Shaping a minibinder for a TfoX N-terminal domain

The surface this binder covers belongs to a bacterial TfoX N-terminal domain-containing protein. It is formed mainly by two helices and nearby loops, where leucine, alanine and tryptophan lie among histidines and the long side chains of lysine, arginine and glutamine.

The target sequence is: MGYDPRLFERIKDALMRKTGWSEHDALGGRTCVVNGRDFVGAVEDGLIALCEKEALQKHLALKHCSQFAHKNKIVEGWVKVSMDALKTAKQLSRWVEASFNYAMTMPPPAAKPAKKSAPKKSAKKPVKAASKKPAKKK

The starting design, a 69-residue minibinder, is: SDERFLRLMRALVKEGYDEGWLFRISARSFERAAYRFARRRGFSRRFAREFAREAREIYPVILEFQPDD

The two are predicted to dock like this:
Amino acid sequence: MGYDPRLFERIKDALMRKTGWSEHDALGGRTCVVNGRDFVGAVEDGLIALCEKEALQKHLALKHCSQFAHKNKIVEGWVKVSMDALKTAKQLSRWVEASFNYAMTMPPPAAKPAKKSAPKKSAKKPVKAASKKPAKKK
Amino acid sequence: SDERFLRLMRALVKEGYDEGWLFRISARSFERAAYRFARRRGFSRRFAREFAREAREIYPVILEFQPDD
Repeated sequence: MGYDPRLFERIKDALMRKTGWSEHDALGGRTCVVNGRDFVGAVEDGLIALCEKEALQKHLALKHCSQFAHKNKIVEGWVKVSMDALKTAKQLSRWVEASFNYAMTMPPPAAKPAKKSAPKKSAKKPVKAASKKPAKKK
Repeated sequence: SDERFLRLMRALVKEGYDEGWLFRISARSFERAAYRFARRRGFSRRFAREFAREAREIYPVILEFQPDD
């Protein structure tokens, strides 16, 4: 996996009273999305968070923060926070809430990109509903 | 906002952390430390004043996001 699942669960716990967000794999790990954009996530050895430009410059001065890079390229607008700064739920929540609030205050994306979301005009048939059983072990 | 400015700020923050005073002072004291830090490294008085002013603005962020030790 490209991220620590326990860290990602902690991120979701910090968002449990917030609404309007979803999750998906992105940026080499797993991220949360709100207001049309990724804003916070877990990668292999830390948390990544979207920051306003001036805030990012201040965060990058911190000892446990660095530029986030993915595929050897800096991802503009994102800080990476090492696990050393995330030991408590309170510390983690500061990062998660800061990025959530920033993402909520940004203007919405101006236009929906024309996604090539698979121009499959082929029929999407629900061929079979596979029921899921919660497997409970004693 | 340039690469040199960030590199210098990270060096100052690291010095204050390593020497144990970073989290125990005021924004004004950090501003003064930043001015002297830049001057010791040969930067002009104009640059050192600008650097120190930025350090004063950064200090509350340093306190808010300090790691839990």

One target helix carries Gln57 through Ala61 and leads into a loop of Leu62, Lys63 and His64, followed by Cys65 in a strand. The other supplies Gln91, Arg94 and Trp95. The binder meets this surface with its first and third helices and the loop that forms its tail.

Each mutant is compared with the parent sequence, meaning the best design up to that point. The structures and the answers labelled Prediction are all computed, and none comes from an experiment.

What happens when the starting binder receives Leu6→Ser/Pro67→Ile?

Prediction: The mutant is inferior by the score. In the parent, Leu6 on the first helix rests against target Leu60, while Pro67 in the tail lies against target His64 and Ala85. The mutant cannot be placed on the target with confidence. Serine offers little nonpolar surface, and isoleucine lacks the ring with which proline restrains the backbone, so either replacement could be responsible.

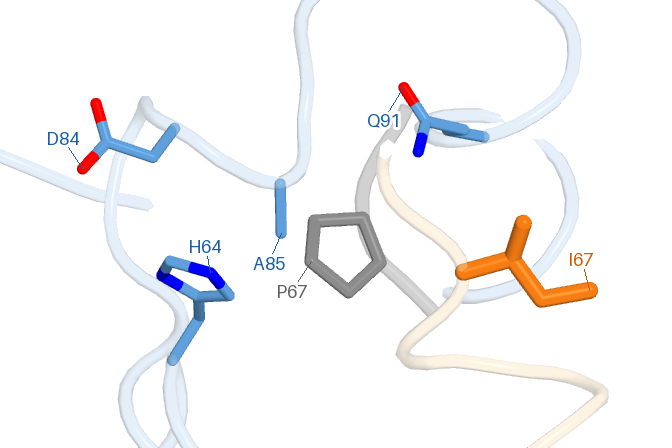
Pro67→Ile is overlaid on the parent's pose near target His64, Asp84, Ala85 and Gln91, with the old side chain in gray, the new one in orange and target residues in blue. Only one of the repeated predictions is pictured each time, with dashes for its possible hydrogen bonds; the text follows the consensus of the predictions, so the two can differ.

How does the binder respond to Arg10→Met?

Prediction: Predicted affinity is lower. From the first helix, Arg10 hydrogen-bonds to the backbone of target Leu60, Leu62 and Cys65 and leans on target Ala61. Backbone carbonyls are often exposed where a helix ends, and arginine is well equipped to reach them. Methionine keeps much of the length but cannot donate those bonds, which probably explains why no reliable binding arrangement emerges.

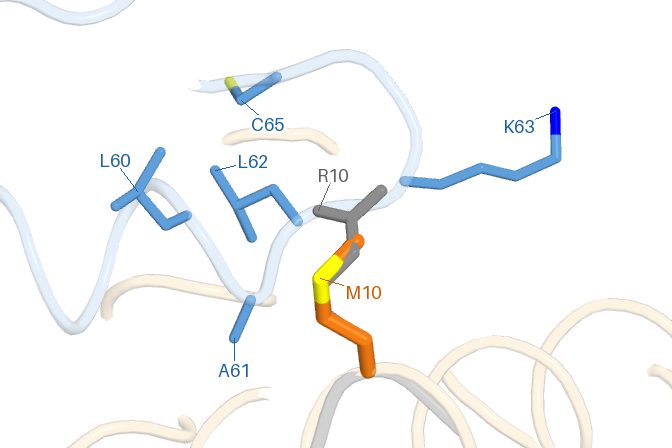
Arg10→Met is superimposed on the parent's pose beside target Leu60, Ala61, Leu62, Lys63 and Cys65.

What does Ile58→Val/Phe65→Leu/Pro67→Ala do to the binder?

Prediction: By the score, this mutant is inferior, and the starting design remains the parent sequence. On the third helix, Ile58 contacts target Lys58 and Ala61, and Phe65 nestles among target His59, Leu62, Arg94 and Trp95. Both become smaller here, as does Pro67, and the binder's position becomes uncertain. Lost packing is a plausible cause, although it cannot be assigned to any one replacement.

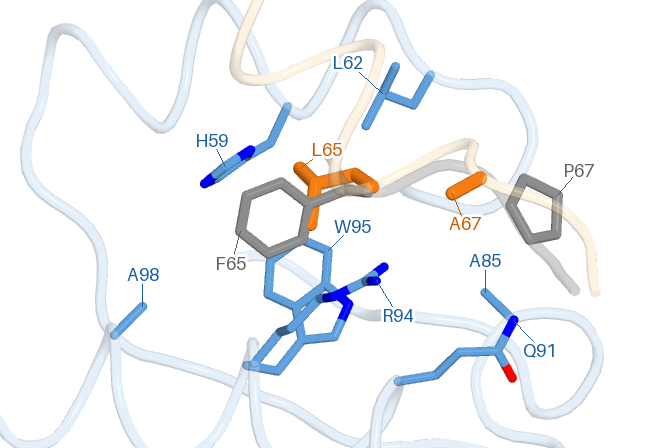
Phe65→Leu/Pro67→Ala is shown with target His59, Leu62, Ala85, Gln91, Arg94, Trp95 and Ala98.

How does a binder carrying Asp2→Met/Ile58→Met/Leu63→Arg compare?

Prediction: Its predicted affinity is far higher, and it becomes the parent sequence. Asp2, at the start of the first helix, has no lasting partner on the target, whereas Met2 reaches target Gln57. Met58 keeps the isoleucine's contacts with target Lys58 and Ala61 and extends to target Leu62. Binder position 63, on the third helix, makes no consistent contact as either leucine or arginine.

Other contacts shift too. Binder Gln66 gives up a backbone hydrogen bond with target Gln91, settling against target Lys63 and bonding to its backbone, while binder Arg10 loses its bond to target Leu62. Long, flexible methionines may follow the target helix more closely, but the gain belongs to the three replacements as a group.

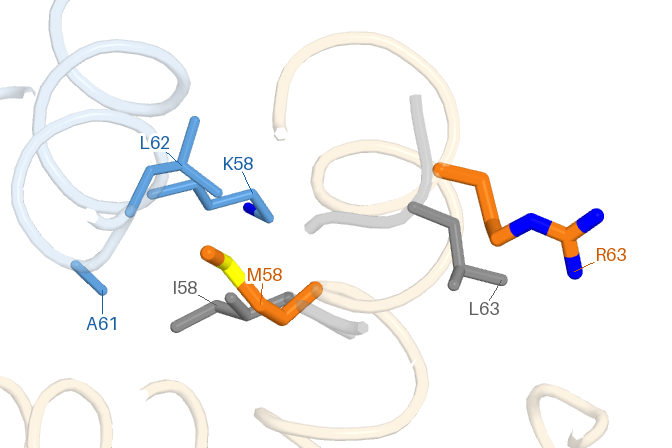
Ile58→Met/Leu63→Arg is shown with target Lys58, Ala61 and Leu62.

What follows from Arg10→Phe/Phe65→Asp in this new parent?

Prediction: The result is far inferior by the score. Phenylalanine cannot reproduce the hydrogen bonds from Arg10 to the backbone of target Leu60 and Cys65. Aspartate puts a small, charged group where the Phe65 ring meets target His59, Leu62, Arg94 and Trp95. Either change could account for the absence of a convincing complex.

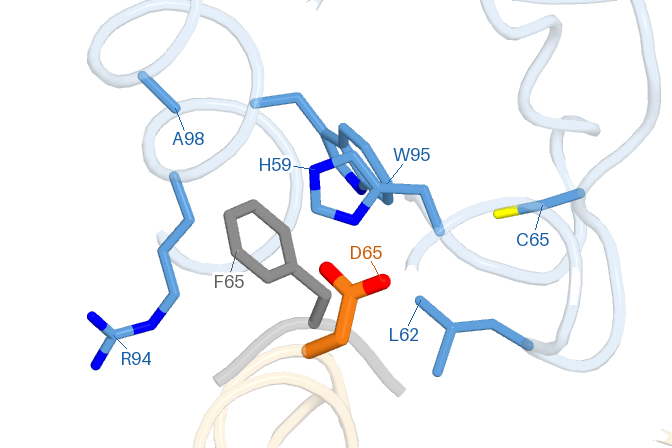
Phe65→Asp is overlaid on the parent's pose among target His59, Leu62, Cys65, Arg94, Trp95 and Ala98.

What is the effect of Glu64→Ile on the binder's third helix?

Prediction: Predicted affinity is much lower. Glu64 forms a salt bridge with target Arg94 in the starting design and still lies against it in the current parent. With isoleucine, the binder has no dependable placement. The loss of a negative charge near the arginine may matter, as may the branched shape of the new side chain.

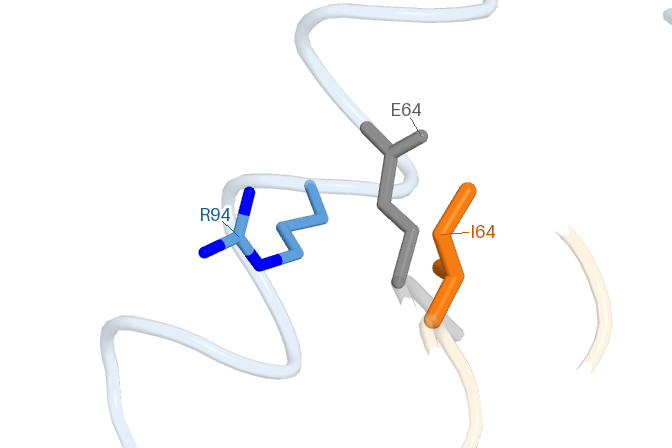
Glu64→Ile is superimposed on the parent's pose next to target Arg94.

How does Arg10→Tyr fare in the binder?

Prediction: It is far inferior to the parent by the score. Tyrosine can donate a hydrogen bond, but a hydroxyl on a rigid ring is unlikely to reach the backbone of both target Leu60 and Cys65 as arginine does. The bound position is again unresolved. Together with the methionine result, this suggests a need for arginine's flexible reach and charged, hydrogen-bonding tip.

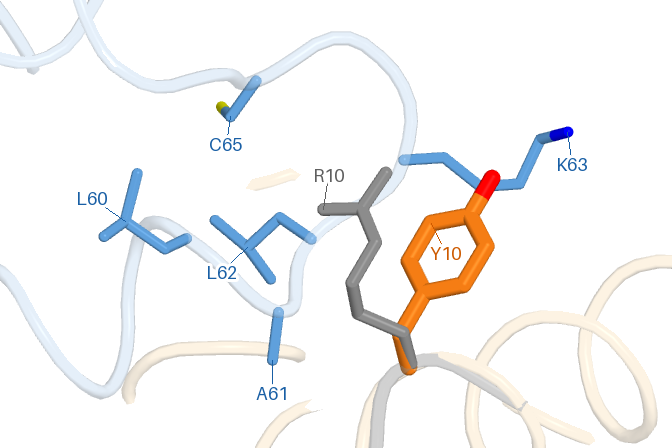
Arg10→Tyr is laid over the parent's pose beside target Leu60, Ala61, Leu62, Lys63 and Cys65.

What comes of giving the binder Ile62→Leu/Gln66→Glu?

Prediction: This pair has much lower predicted affinity. Binder Ile62, on the third helix, touches target Leu62. Binder Gln66 lies along target Leu62 and Lys63 and hydrogen-bonds to the latter's backbone. Both replacements look conservative, yet no trustworthy complex results. Leucine branches at a different point and glutamate lacks glutamine's amide donor, so the cause could be shape, hydrogen bonding or both.

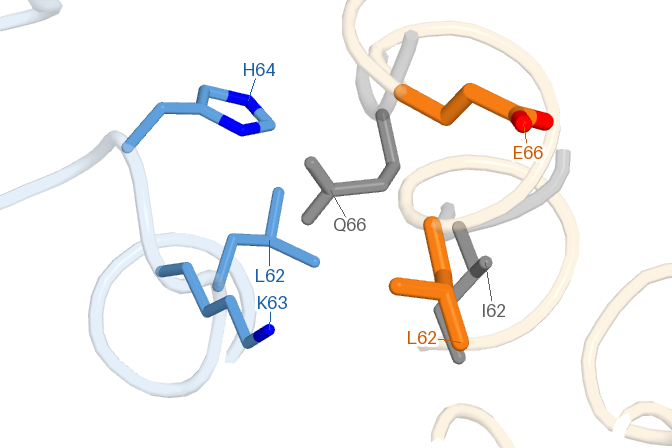
Ile62→Leu/Gln66→Glu is shown with target Leu62, Lys63 and His64.

Where does Glu57→Met/Ile62→Pro leave the binder?

Prediction: By the score, it is inferior by a wide margin. Glu57 only grazes target Lys58, while Ile62 sits against target Leu62, and the mutant finds no clear docking position. Proline lacks the backbone NH that a helix relies on, so distortion of the third helix is a likely explanation, though a contribution from Met57 cannot be excluded.

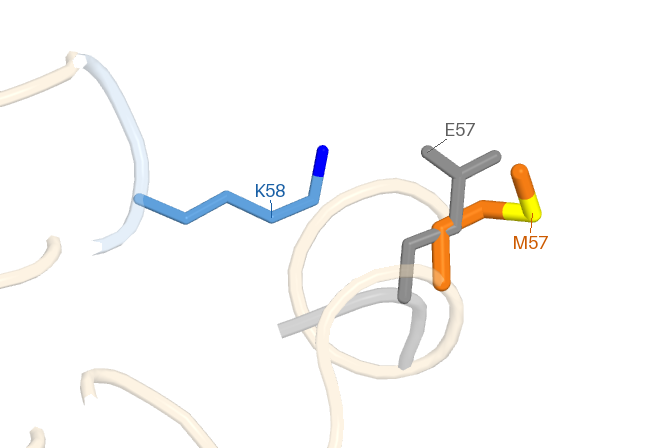
Glu57→Met is overlaid on the parent's pose near target Lys58.

What does Val13→Asp do on the binder's first helix?

Prediction: Predicted affinity falls far below the parent's. Val13 only brushes target Ala61 and Lys63, so its direct contacts hardly explain why the mutant cannot be placed reliably. Aspartate might be costly to shield from water at this spot, or it might disturb the binder's own helix.

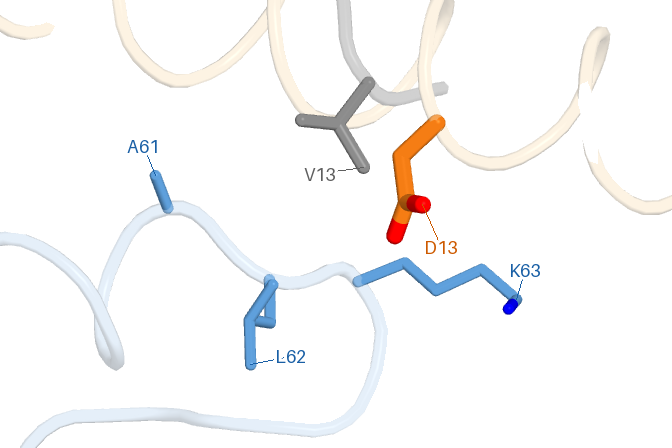
Val13→Asp is shown with target Ala61, Leu62 and Lys63.

How does the binder do with Glu3→His/Phe23→His?

Prediction: The mutant is superior by the score and takes over as the parent sequence. Position 3 is on the first helix and position 23 is in a loop, and neither has a persistent contact with the target before or after. The pair removes a negative charge and a hydrophobic ring, but the contacts do not explain the gain.

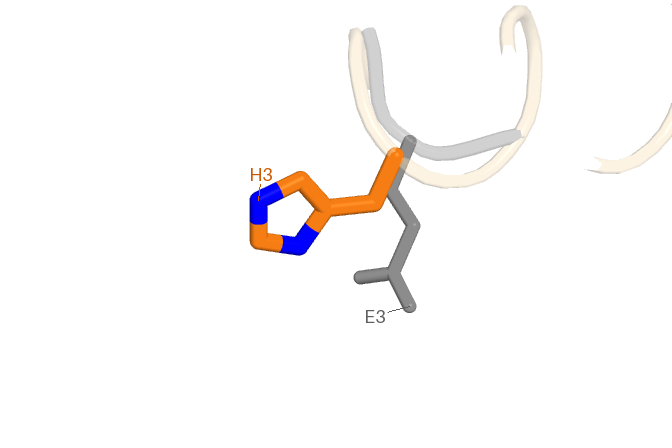
Glu3→His is shown with no target residue close enough to draw.

What happens with Ala11→Glu on the binder's first helix?

Prediction: Predicted affinity is higher, so Glu11 is carried forward in the parent sequence. Neither alanine nor glutamate engages the target steadily here. Elsewhere, binder Met2 picks up a contact with target Lys58. A small adjustment in how the first helix sits could link these observations, although that is only an inference.

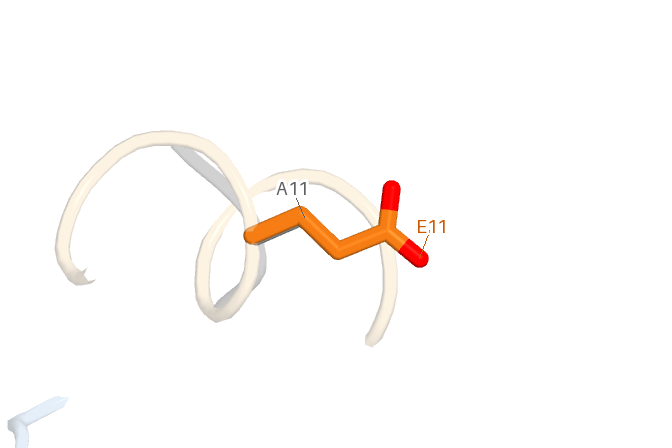
Ala11→Glu is shown without target residues, as none lies close enough.

How does Phe65→Met/Asp69→Leu affect the binder?

Prediction: The score marks this mutant as far inferior. In the current parent, Phe65 fits against target His59, Arg94, Trp95 and Ala98, while Asp69 at the tip of the tail has no regular partner. The mutant's binding mode is uncertain. Methionine is hydrophobic but has no flat aromatic face, which makes position 65 the likelier cause, though the two replacements are not separated.

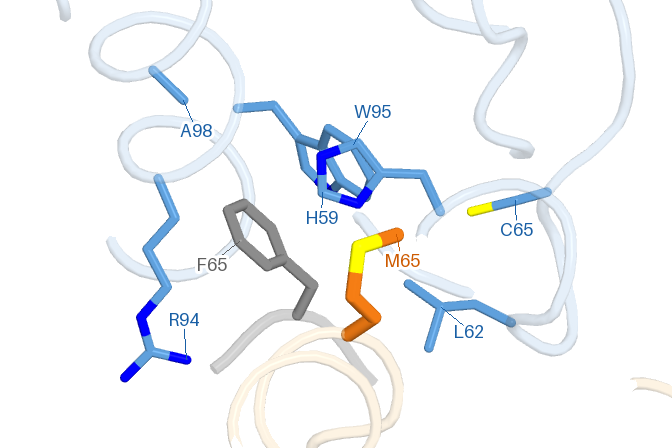
Phe65→Met is superimposed on the parent's pose among target His59, Leu62, Cys65, Arg94, Trp95 and Ala98.

What is the outcome of Tyr17→Phe on the binder's first helix?

Prediction: The mutant has lower predicted affinity. Both rings rest on target Lys63, but binder Met2 loses its contact with target Lys58. The only chemical difference is tyrosine's hydroxyl, which may suit the polar surroundings or help position the helix. The local contacts alone do not account for the decline.

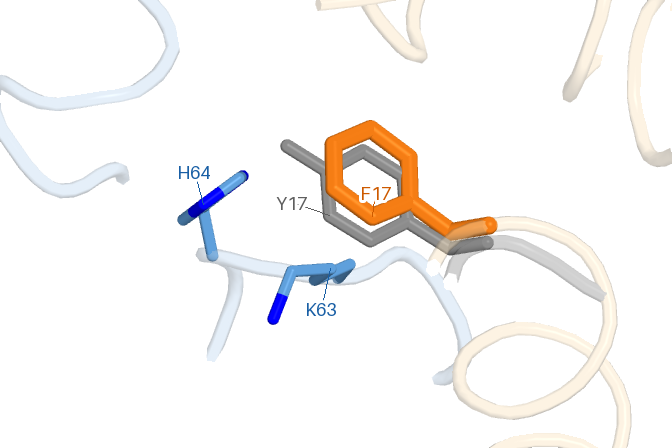
Tyr17→Phe is shown beside target Lys63 and His64.

What does Val61→Glu/Glu64→Gln/Phe65→Ser do on the binder's third helix?

Prediction: It makes the design far inferior by the score. In the parent, Val61 leans on target Lys58, Glu64 has a backbone hydrogen bond with target Arg94, and Phe65 sits by target His59 and Trp95. Glutamate could in principle pair with the lysine, but no credible complex appears. Losing the aromatic ring may be enough to explain this, although the other replacements could contribute.

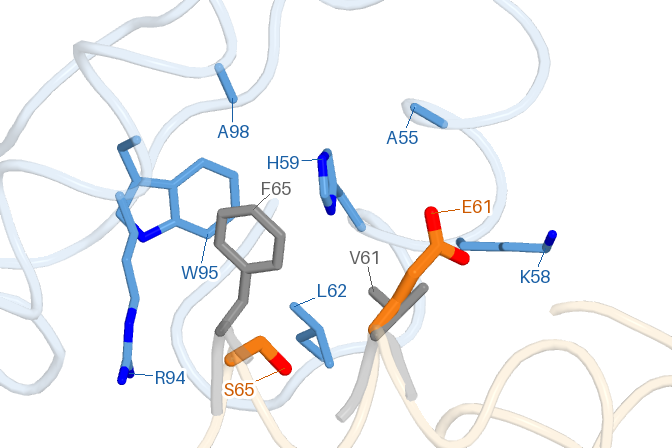
Val61→Glu/Phe65→Ser is overlaid on the parent's pose with target residues including Lys58, His59, Leu62, Arg94 and Trp95.

How does a binder with Glu54→Trp/Glu64→Trp/Pro67→His compare?

Prediction: Its predicted affinity is much lower. Glu54 on the third helix has no stable target contact, but Glu64 engages target Arg94, and Pro67 now lies against target Ala85 and Gln91. The mutant has no well-defined place on the target. Added bulk, lost negative charge and a looser tail are all possible reasons.

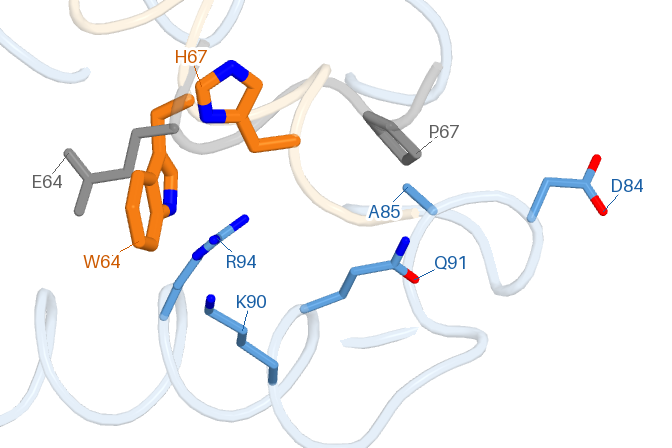
Glu64→Trp/Pro67→His is laid over the parent's pose near target Asp84, Ala85, Lys90, Gln91 and Arg94.

What does the binder make of Val13→Gly?

Prediction: This mutant is far inferior by the score. Val13 makes only glancing contact with target Ala61, Leu62 and Lys63, yet without its side chain the binder's placement is in doubt. Glycine and aspartate both remove nonpolar bulk and both tend to be unfavorable within helices, so valine may be supporting the local structure.

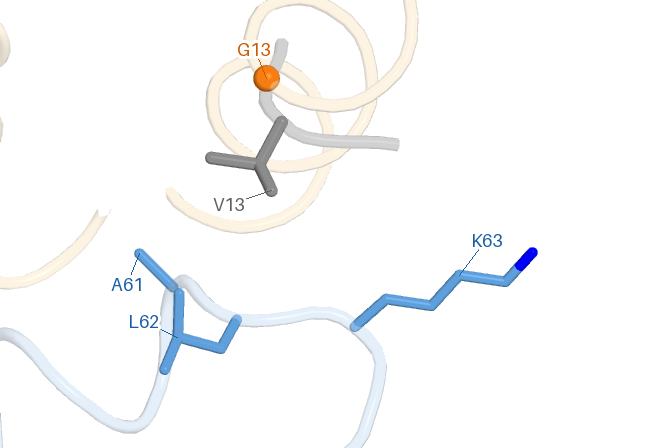
Val13→Gly is shown with target Ala61, Leu62 and Lys63.

The best design overall carries Asp2→Met/Glu3→His/Ala11→Glu/Phe23→His/Ile58→Met/Leu63→Arg. It is far superior to the starting design by the score, and its interface is predicted with confidence.

Its sequence is: SMHRFLRLMRELVKEGYDEGWLHRISARSFERAAYRFARRRGFSRRFAREFAREAREMYPVIREFQPDD

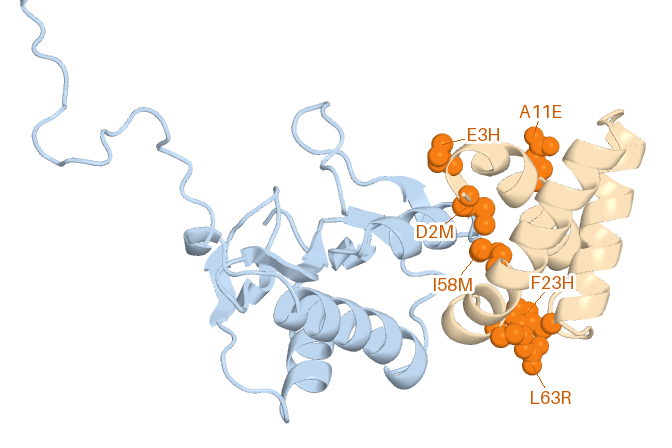
The final complex is shown with the target in pale blue, the binder in pale orange and the side chains that differ from the start as orange spheres.

Against this target, the predictions favor nonpolar side chains along the stretch from target Gln57 to Leu62. Binder Met2, Leu6, Met9, Met58 and Val61 provide that cover, with the methionines at 2 and 58 arriving as part of a large, shared gain. Between the target's helices, the preference appears to be for an aromatic ring at binder position 65. Every mutant that removes Phe65 is inferior by the score, though each also carries other replacements.

The predictions also favor specific polar partners: binder Arg10 and Gln66 for the backbone around the target's loop, Tyr17 against target Lys63, and Glu64 beside target Arg94. Single replacements support the choices at binder positions 10, 17 and 64, while the case for keeping Ile62, Gln66 and Pro67 rests on combined changes.

The changes to avoid, by these predictions, are stripping out hydrogen-bond donors, shrinking the side chains that pack on the target, putting proline in the third helix, and trading binder Val13 for aspartate or glycine, however light its contacts look. There appears to be more freedom away from the interface, where the favored design has polar or charged residues at binder positions 3, 11, 23 and 63.